The binder, an antibody Fv, covered a mostly helical surface of an arthropod DUF7041 domain-containing protein. Its light chain lay mainly over a hydrophobic stretch of helix and the adjoining loop, while its heavy chain reached a helix rich in lysines. All structures and effects on binding described here came from computation rather than experiment.

Target sequence: MKEPSDSSDGKAVSHFEVSRIAVKVPPFWRENPAIWFLQLESQFITNGIVQDSTKYHTVVASVETEILSQVSDIITSPPNNDMYKTLKKRLINIFSDSEERRLKKLLQDA

Starting design: VH: EVQLVQSGAEVKKPGESLRISCKGSGYSFTDDDISWVRQMPGKGLEWMGRIDPGNSGTNYSPSFQGHVTLSADKSISTAYLQWSSLKASDTAIYYCARLDFEPVYTLDSWGQGTLVTVSS VL: DIQMTQSPSSLSASVGDRVTITCRASQSIYLGLNWYQQKPGKAPKLLIYAAFLLHSGVPSRFSGRLSGTDFTLTISSLQPEDFATYYCQQIFSSSGTFGQGTKVEIK

Computed backbone of the complex, before any changes:
Amino acid sequence: MKEPSDSSDGKAVSHFEVSRIAVKVPPFWRENPAIWFLQLESQFITNGIVQDSTKYHTVVASVETEILSQVSDIITSPPNNDMYKTLKKRLINIFSDSEERRLKKLLQDA
Amino acid sequence: EVQLVQSGAEVKKPGESLRISCKGSGYSFTDDDISWVRQMPGKGLEWMGRIDPGNSGTNYSPSFQGHVTLSADKSISTAYLQWSSLKASDTAIYYCARLDFEPVYTLDSWGQGTLVTVSS
Amino acid sequence: DIQMTQSPSSLSASVGDRVTITCRASQSIYLGLNWYQQKPGKAPKLLIYAAFLLHSGVPSRFSGRLSGTDFTLTISSLQPEDFATYYCQQIFSSSGTFGQGTKVEIK
């Protein structure tokens, strides 16, 4: 049924499955997570994905375990609201400027 | 509605100290960073730096590192831009803006600007 | 440092004209570019993010495109409220660099 607002959405699994088919998640870009999130969000927009929880679970399902271990507090105890924004901000802050910081640290230590 | 309200215009002399403020409302203040942007008379926009009000973490533009200090008091939802010793070249309008993470790194809400005039 | 070179620095146009403004990045920034509008005496406003996505409430006459390191903002039919200065900003690095601005004036 095309554009069924109610019946095709009967379960969260159905909605998540449609979103997963349409969204091709690239590998997480440790060196520039901000751009990685922009690329992902372009796909959310073009595929009509608007729910915070769907975006959150897409990231959790797509990102490597090593990276998720650095945000395990969010994963094990997600906030009641803004789960995606919270996870996004944390991942960006953990990995942003790491290349710049690494180069600056090498110059200082040399 | 997200609002950023800045302190009023200042007239100062070279060598004086100054702190201007930016009070946020209509959102959780610690959820987003505050960026500061300078606009010199008749000139374009210059990014100065940003502060995370939740942990007071800062990032400065290299052009402003060591010249200004960013701080925040999350208990009153207020960010600050501070000079210990003003120069005449600091004459400008200073904007604060919310650095949103949805979408990433957008300045989606701006304060009204604070005119700082530094002259002998 | 990533430099953003904006052109032209100013232009004159009439209501109804199609206006195109260009920013060039000194290196690849992927889609990491925002566009802002600033009217005299006012704070800037976000127009476009991720090079081509319209911010909420922005009229559809505004559009953005990218090709390599070249980014364009187009106003398909200029309106009286569109006379302003426009800035691009790269967000590829955390130190976000603005272009120098393009002033759009009434002919």
């Amino acid at each position: 049924m095309k554009e069924p607002s109610d019946s095709s959405d009967g379960k969260a699994v159905s909605h998540f499955e449609v979103s997963r088919i349409a969204v091709k998640v690239p590998p997480f870009w440790r060196e520039n997570p901000a751009i990685w999130f922009l690329q992902l969000e372009s796909q959310f927009i073009t595929n009509g994905i608007v729910q915070d929880s769907t975006k959150y679970h897409t990231v959790v399902a797509s990102v490597e375990t090593e990276i998720l271990s650095q945000v395990s507090d969010i994963i094990t105890s997600p906030p009641n609201n803004d789960m995606y924004k919270t996870l996004k901000k944390r991942l960006i802050n953990i990995f942003s400027d790491s290349e710049e910081r690494r180069l600056k640290k090498l110059l200082q230590d040399a | 509605e997200v609002q950023l309200v800045q302190s009023g215009a200042e007239v100062k002399k070279p060598g004086e100290s100054l702190r201007i403020s930016c009070k946020g409302s209509g959102y959780s203040f610690t959820d987003d960073d505050i960026s500061w942007v300078r606009q010199m008379p008749g000139k374009g926009l210059e990014w100065m730096g940003r502060i995370d009000p939740g942990n007071s973490g800062t990032n400065y533009s290299p052009s402003f590192q060591g010249h200004v200090t960013l701080s925040a008091d999350k208990s009153i939802s207020t960010a600050y831009l501070q000079w210990s010793s003003l120069k005449a070249s600091d004459t400008a309008i200073y904007y604060c803006a919310r650095l949103d993470f949805e979408p990433v790194y957008t300045l989606d809400s701006w304060g009204q600007g604070t005119l700082v005039t530094v002259s002998s | 440092d990533i430099q953003m070179t904006q052109s032209p620095s100013s232009l004159s146009a009439s209501v109804g004209d199609r206006v195109t403004i260009t920013c060039r990045a000194s290196q690849s920034i992927y889609l990491g570019l925002n566009w802002y509008q600033q009217k005299p005496g006012k704070a800037p406003k976000l127009l476009i993010y991720a090079a081509f996505l319209l911010h909420s409430g922005v009229p559809s006459r505004f559009s953005g495109r990218l090709s390599g390191t070249d980014f364009t903002l187009t106003i398909s039919s200029l309106q009286p409220e569109d006379f302003a200065t426009y800035y691009c900003q790269q967000i590829f690095s955390s130190s976000g660099t603005f272009g120098q601005g393009t002033k759009v004036e009434i002919k």

Numbering is sequential along each chain. Binder residues are marked heavy or light, and all others belong to the target.

## Mutant 1

Introduced into the starting design, heavy D100P + light I29Q produced a large loss in predicted binding. Heavy D100, in CDR-H3, had formed a salt bridge with target K85, while light I29, in CDR-L1, only grazed I35. The mutant could not be placed reliably on the target. Proline removes the charge and constrains the backbone, a plausible cause, but either substitution could have been responsible.

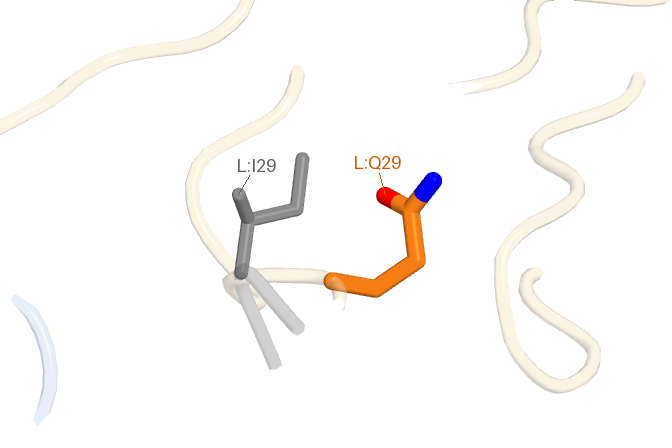
Light I29Q is laid onto the earlier pose, with the old side chain gray and the new one orange; target residues, blue in close-ups, are too distant to appear here. Here and below, any dashes link polar atoms that lie close in one sampled model; some don't hold up in repeat predictions, and the text doesn't count them.

## Mutant 2

Heavy D31Q + light F92Y was predicted to bind more strongly than the starting design, and both substitutions were carried forward. Heavy Q31, in CDR-H1, kept the backbone hydrogen bond to target K89. Light Y92, in CDR-L3, kept its backbone bond to N32 and packed against N32 and I35, where phenylalanine had met W29 and I35. Nearby, light S94 gained a hydrogen bond to E100. That bond may have helped, but neither substitution could be credited alone.

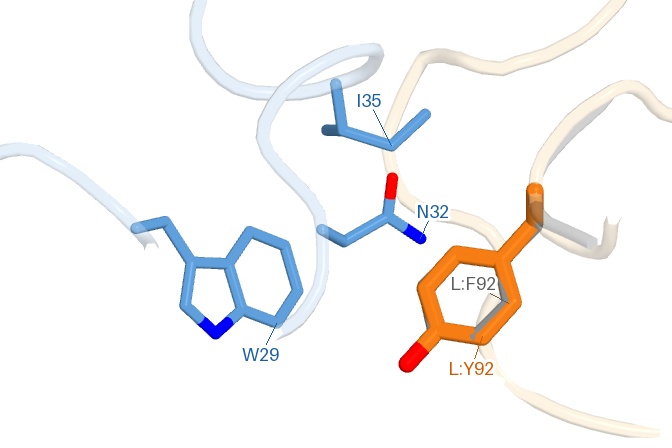
Light F92Y is shown with target W29, N32 and I35.

## Mutant 3

The binder with heavy V104Y was expected to bind far less avidly than the best design so far. This CDR-H3 valine had nestled among target A34, L38, K88 and I92. With tyrosine, no dependable binding arrangement emerged, suggesting that the space between the helices could not take a bulky ring.

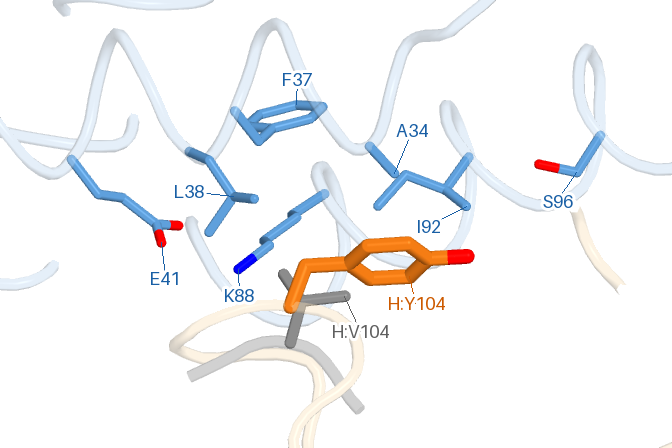
Heavy V104Y is shown among target residues including A34, L38, K88 and I92.

## Mutant 4

Adding light I29K + light Y30R to the best design so far caused a large drop in computed binding. In CDR-L1, light Y30 had rested against target W29 and I35, and light I29 had brushed I35. The mutant's position was uncertain. Adjacent positive charges probably suited this nonpolar patch poorly, although their effects were not separated.

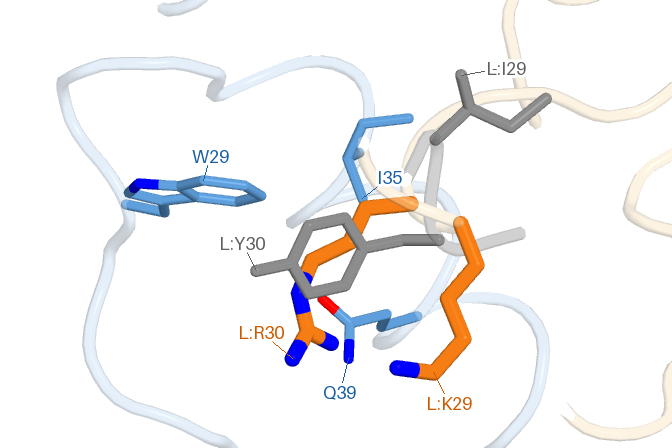
Light I29K + light Y30R is laid onto the earlier pose beside target W29, I35 and Q39.

## Mutant 5

With light Y30H, modelled binding was about as strong as in the best design so far, so tyrosine stayed. Histidine lay against target W29 and I35 just as tyrosine had. A smaller flat ring apparently served this patch equally well.

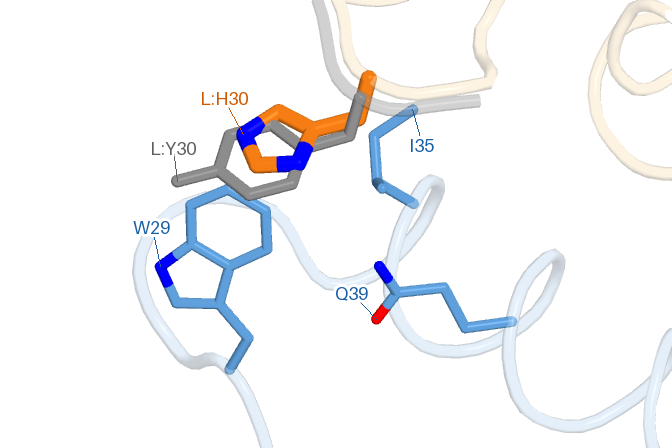
Light Y30H is shown with target W29, I35 and Q39.

## Mutant 6

The binder with light L53R was predicted to bind more avidly and became the best design so far. In CDR-L2, leucine had packed against target S42 and I45, whereas arginine retained only I45. Arginine's long stem can cover a hydrophobic side chain while its charged tip stays in water, but the contacts did not explain the gain.

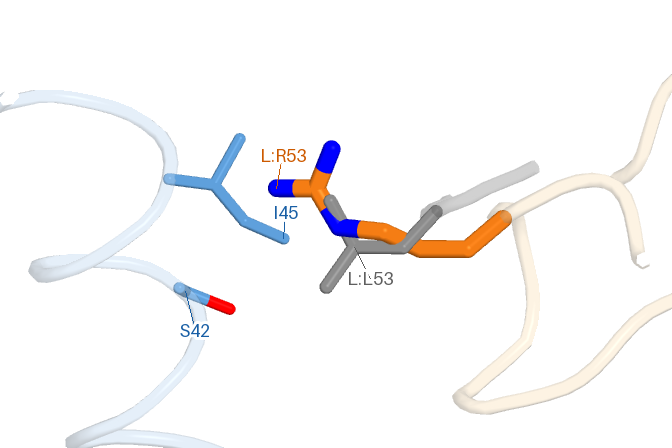
Light L53R is shown beside target S42 and I45.

## Mutant 7

Introducing heavy D100Q + light G32V sharply reduced predicted binding relative to the best design so far. Heavy D100 had paired with target K85, and light G32, in CDR-L1, had skimmed I35 and L38. No trustworthy pose remained. Glutamine cannot form a salt bridge, and valine may have crowded a space that suited glycine. As in mutant 1, a second substitution obscured the aspartate's own contribution.

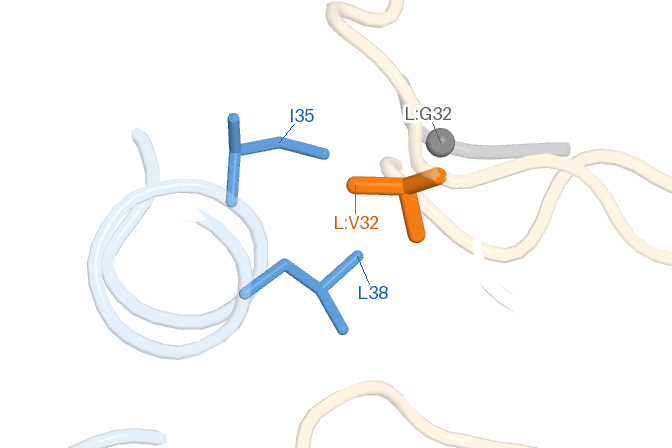
Light G32V is laid onto the earlier pose near target I35 and L38.

## Mutant 8

Light Y30H, now evaluated with light R53 present, was computed to bind about as strongly as the best design so far and was not kept. Either ring again rested on target W29 and I35.

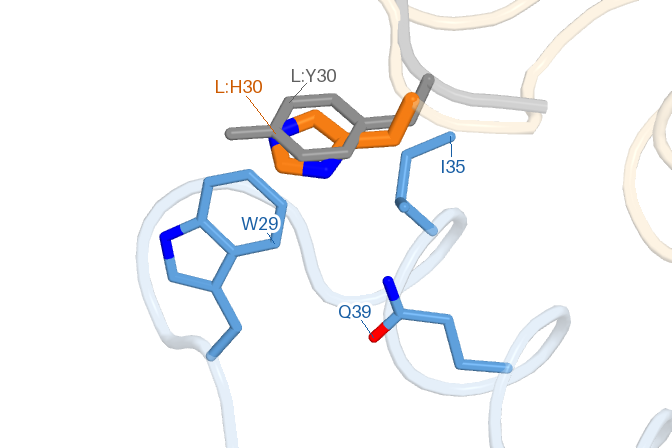
Light Y30H appears beside target W29, I35 and Q39.

## Mutant 9

The binder with light R53E + light S94G was expected to bind much less avidly than the best design so far. In that design, light R53 lay against target I45, and light S94, in CDR-L3, only grazed D97. The mutant had no reliable placement. Glutamate's shorter, acidic side chain may have covered I45 poorly, or glycine may have loosened CDR-L3.

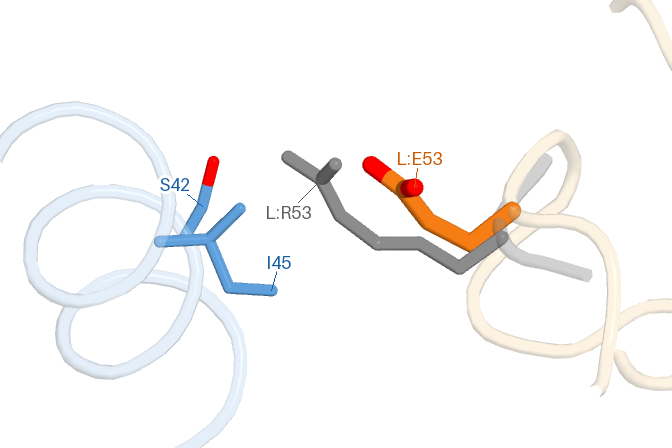
Light R53E is shown with target S42 and I45.

## Mutant 10

Placed in the best design so far, heavy R50G + light S94A produced a loss in modelled binding. Heavy R50, in CDR-H2, had formed a salt bridge with target D97, which light S94 touched faintly. Neither replacement held a steady contact. The lost charge pair seemed the likelier cause, though it was not tested alone.

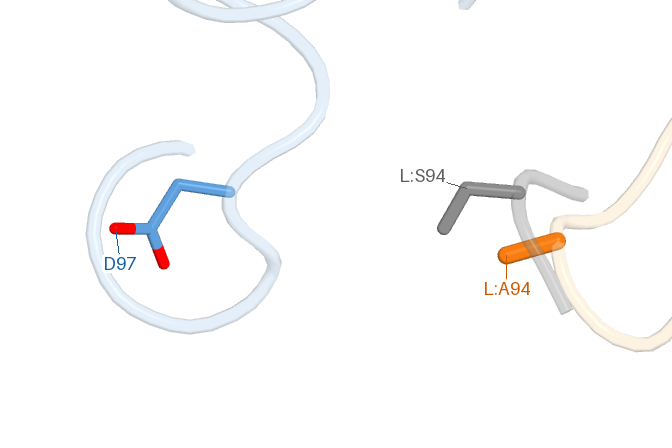
Light S94A is shown near target D97.

## Mutant 11

Heavy D32S was predicted to bind more weakly than the best design so far. The CDR-H1 aspartate's salt bridge to target K85 gave way to glancing contacts with K85 and K89. The backbone hydrogen bond to K89 shifted from heavy Q31 to heavy T30, and heavy D52 gained a hydrogen bond to N93. Positively charged heavy R98 also came close to K85, so the substitution probably traded an attraction for a repulsion.

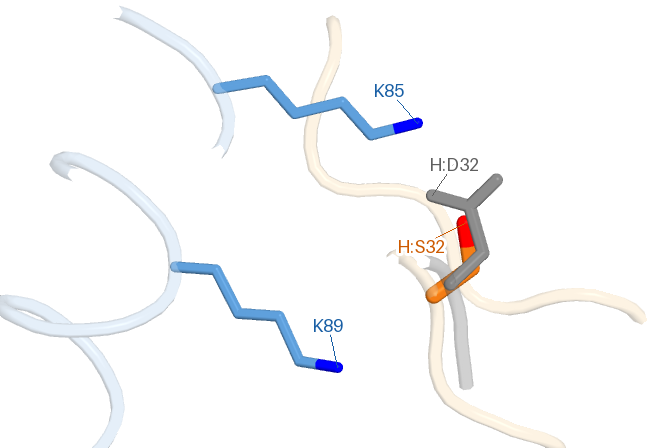
Heavy D32S is shown with target K85 and K89.

## Mutant 12

The binder with light L31S was expected to bind far less avidly than the best design so far. This CDR-L1 leucine had packed against target L38 and Q39, but serine scarcely reached L38. Elsewhere, heavy T30 gained a backbone hydrogen bond to K89, and heavy R98 approached the like-charged K85. The small polar side chain most likely left hydrophobic surface uncovered.

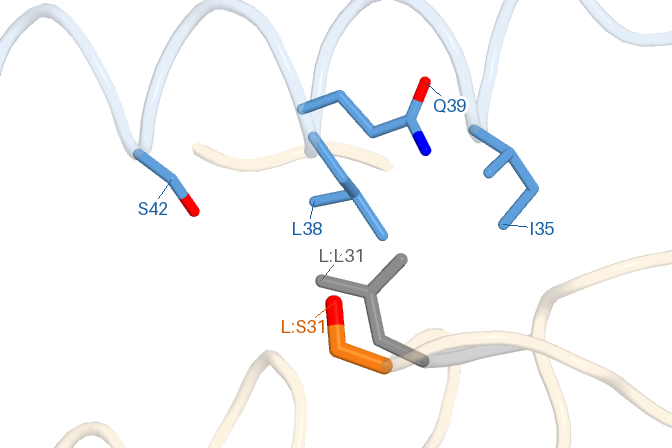
Light L31S is shown with target I35, L38, Q39 and S42.

## Mutant 13

Introduced into the best design so far, heavy R50G + heavy F101D brought a large loss in computed binding. Heavy R50 had paired with target D97. Heavy F101, in CDR-H3, had covered K89 and I92 and made a backbone hydrogen bond to K88. The mutant could not be positioned with confidence. Despite the nearby lysines, aspartate was probably a poor replacement for a ring over I92, although the missing arginine could also have contributed.

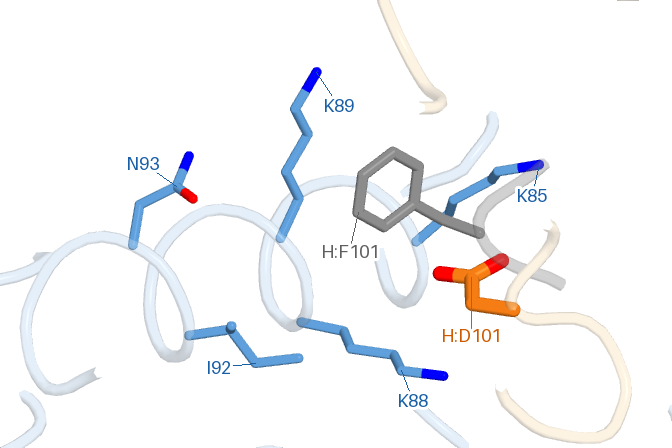
Heavy F101D is shown with target K85, K88, K89, I92 and N93.

## Mutant 14

With heavy V104L, predicted binding was weaker than in the best design so far. Leucine kept target A34, L38 and I92 but lost K88. Heavy F101 and heavy Y105 both came away from I92, while heavy E102 gained packing against Y84. Together with the tyrosine result, this suggested that extra bulk here disturbed the surrounding fit, even when the chemistry stayed hydrophobic.

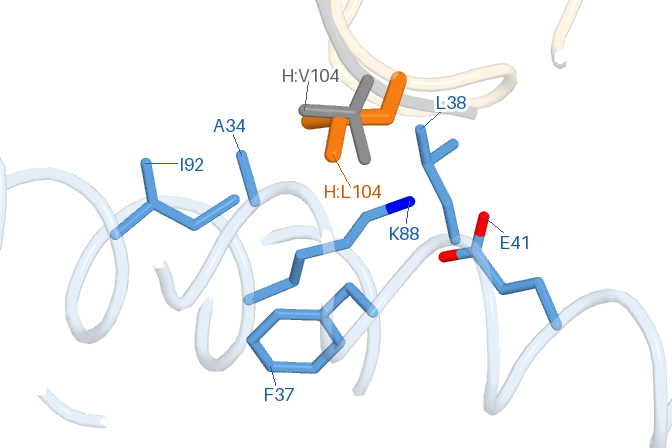
Heavy V104L is shown among target residues including A34, L38, K88 and I92.

## Mutant 15

The binder with heavy F101Y was expected to bind more avidly and became the best design so far. Tyrosine preserved the packing against target K89 and I92 and the backbone bond to K88, and it added a hydrogen bond to N93. The gain plausibly came from reaching a polar partner without giving up the ring.

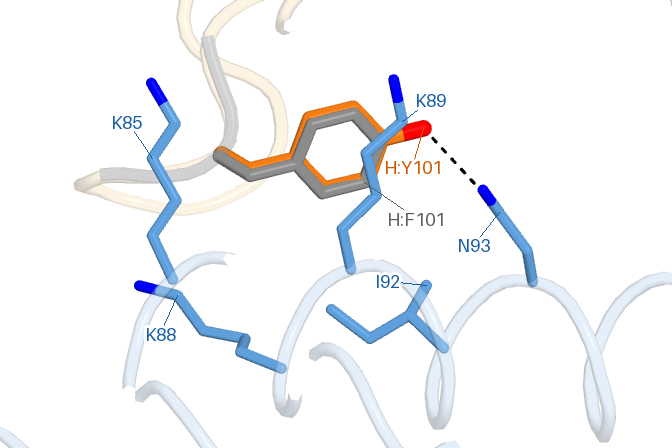
Heavy F101Y is shown with target K85, K88, K89, I92 and N93.

## Mutant 16

Adding light I91L + light S94G to the best design so far greatly reduced modelled binding. In CDR-L3, light I91 had brushed target I35 and L38, and light S94 had hydrogen-bonded to E100. Neither new residue kept a lasting contact. Packing was also lost between heavy Q31 and K85 and between light L31 and Q39. An altered loop shape may have shifted the wider interface, though neither substitution was isolated.

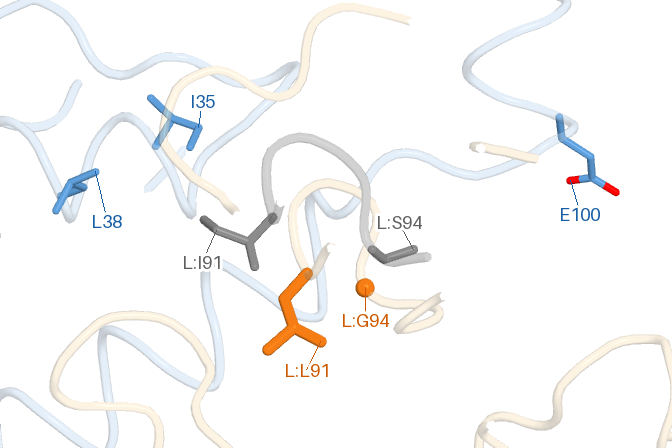
Light I91L + light S94G is shown with target I35, L38 and E100.

## Mutant 17

Light Y30H, evaluated with heavy Y101 in place, was predicted to bind about as strongly as the best design so far and was not adopted. Histidine once more reproduced tyrosine's packing against target W29 and I35.

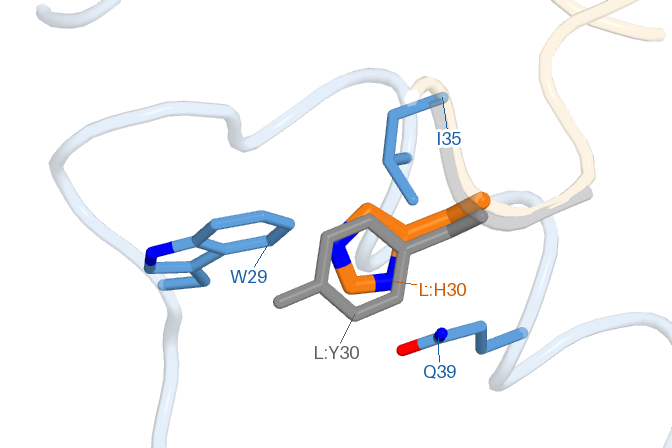
Light Y30H is drawn with target W29, I35 and Q39.

## The final design

The best design overall carried heavy D31Q + heavy F101Y + light L53R + light F92Y. It was predicted to bind far more strongly than the starting design, with moderate confidence in the modelled interface.

Final sequence: VH: EVQLVQSGAEVKKPGESLRISCKGSGYSFTQDDISWVRQMPGKGLEWMGRIDPGNSGTNYSPSFQGHVTLSADKSISTAYLQWSSLKASDTAIYYCARLDYEPVYTLDSWGQGTLVTVSS VL: DIQMTQSPSSLSASVGDRVTITCRASQSIYLGLNWYQQKPGKAPKLLIYAAFRLHSGVPSRFSGRLSGTDFTLTISSLQPEDFATYYCQQIYSSSGTFGQGTKVEIK

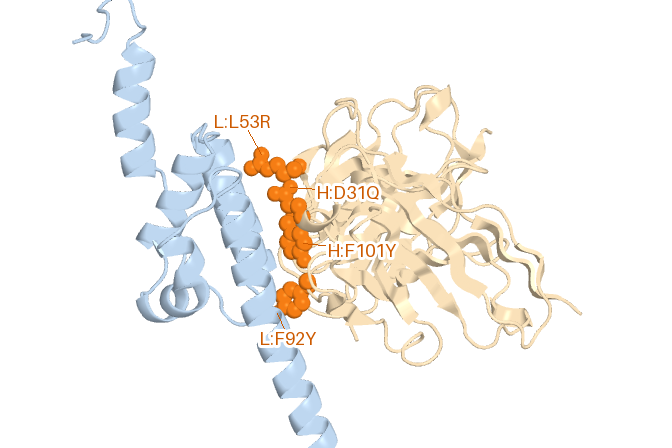
The whole final complex is shown with the target pale blue, the binder pale orange and the side chains that differ from the start as orange spheres.

Over the target's hydrophobic surface, the predictions favored closely fitted side chains: valine at heavy 104 among A34, L38 and I92, leucine at light 31 against L38, and tyrosine or histidine at light 30 against W29 and I35. Tyrosine was preferred at heavy 101, where it covered I92 and reached N93. Tyrosine at light 92 and glutamine at heavy 31 were favored as a pair, and arginine was favored at light 53 for reasons that remained unclear.

Around this core, the predictions favored complementary charges, most clearly aspartate at heavy 32 against target K85. In the final model, heavy D100 also paired with K85, heavy D33 and heavy D52 with K89, and heavy E102 with K55. Support for keeping heavy D100, heavy R50 and light S94 came only from combined substitutions. The predictions argued against enlarging heavy 104, making light 31 small and polar, or removing the acid at heavy 32, and, less directly, against replacing the interface rings with charged residues or putting glycine at light 94.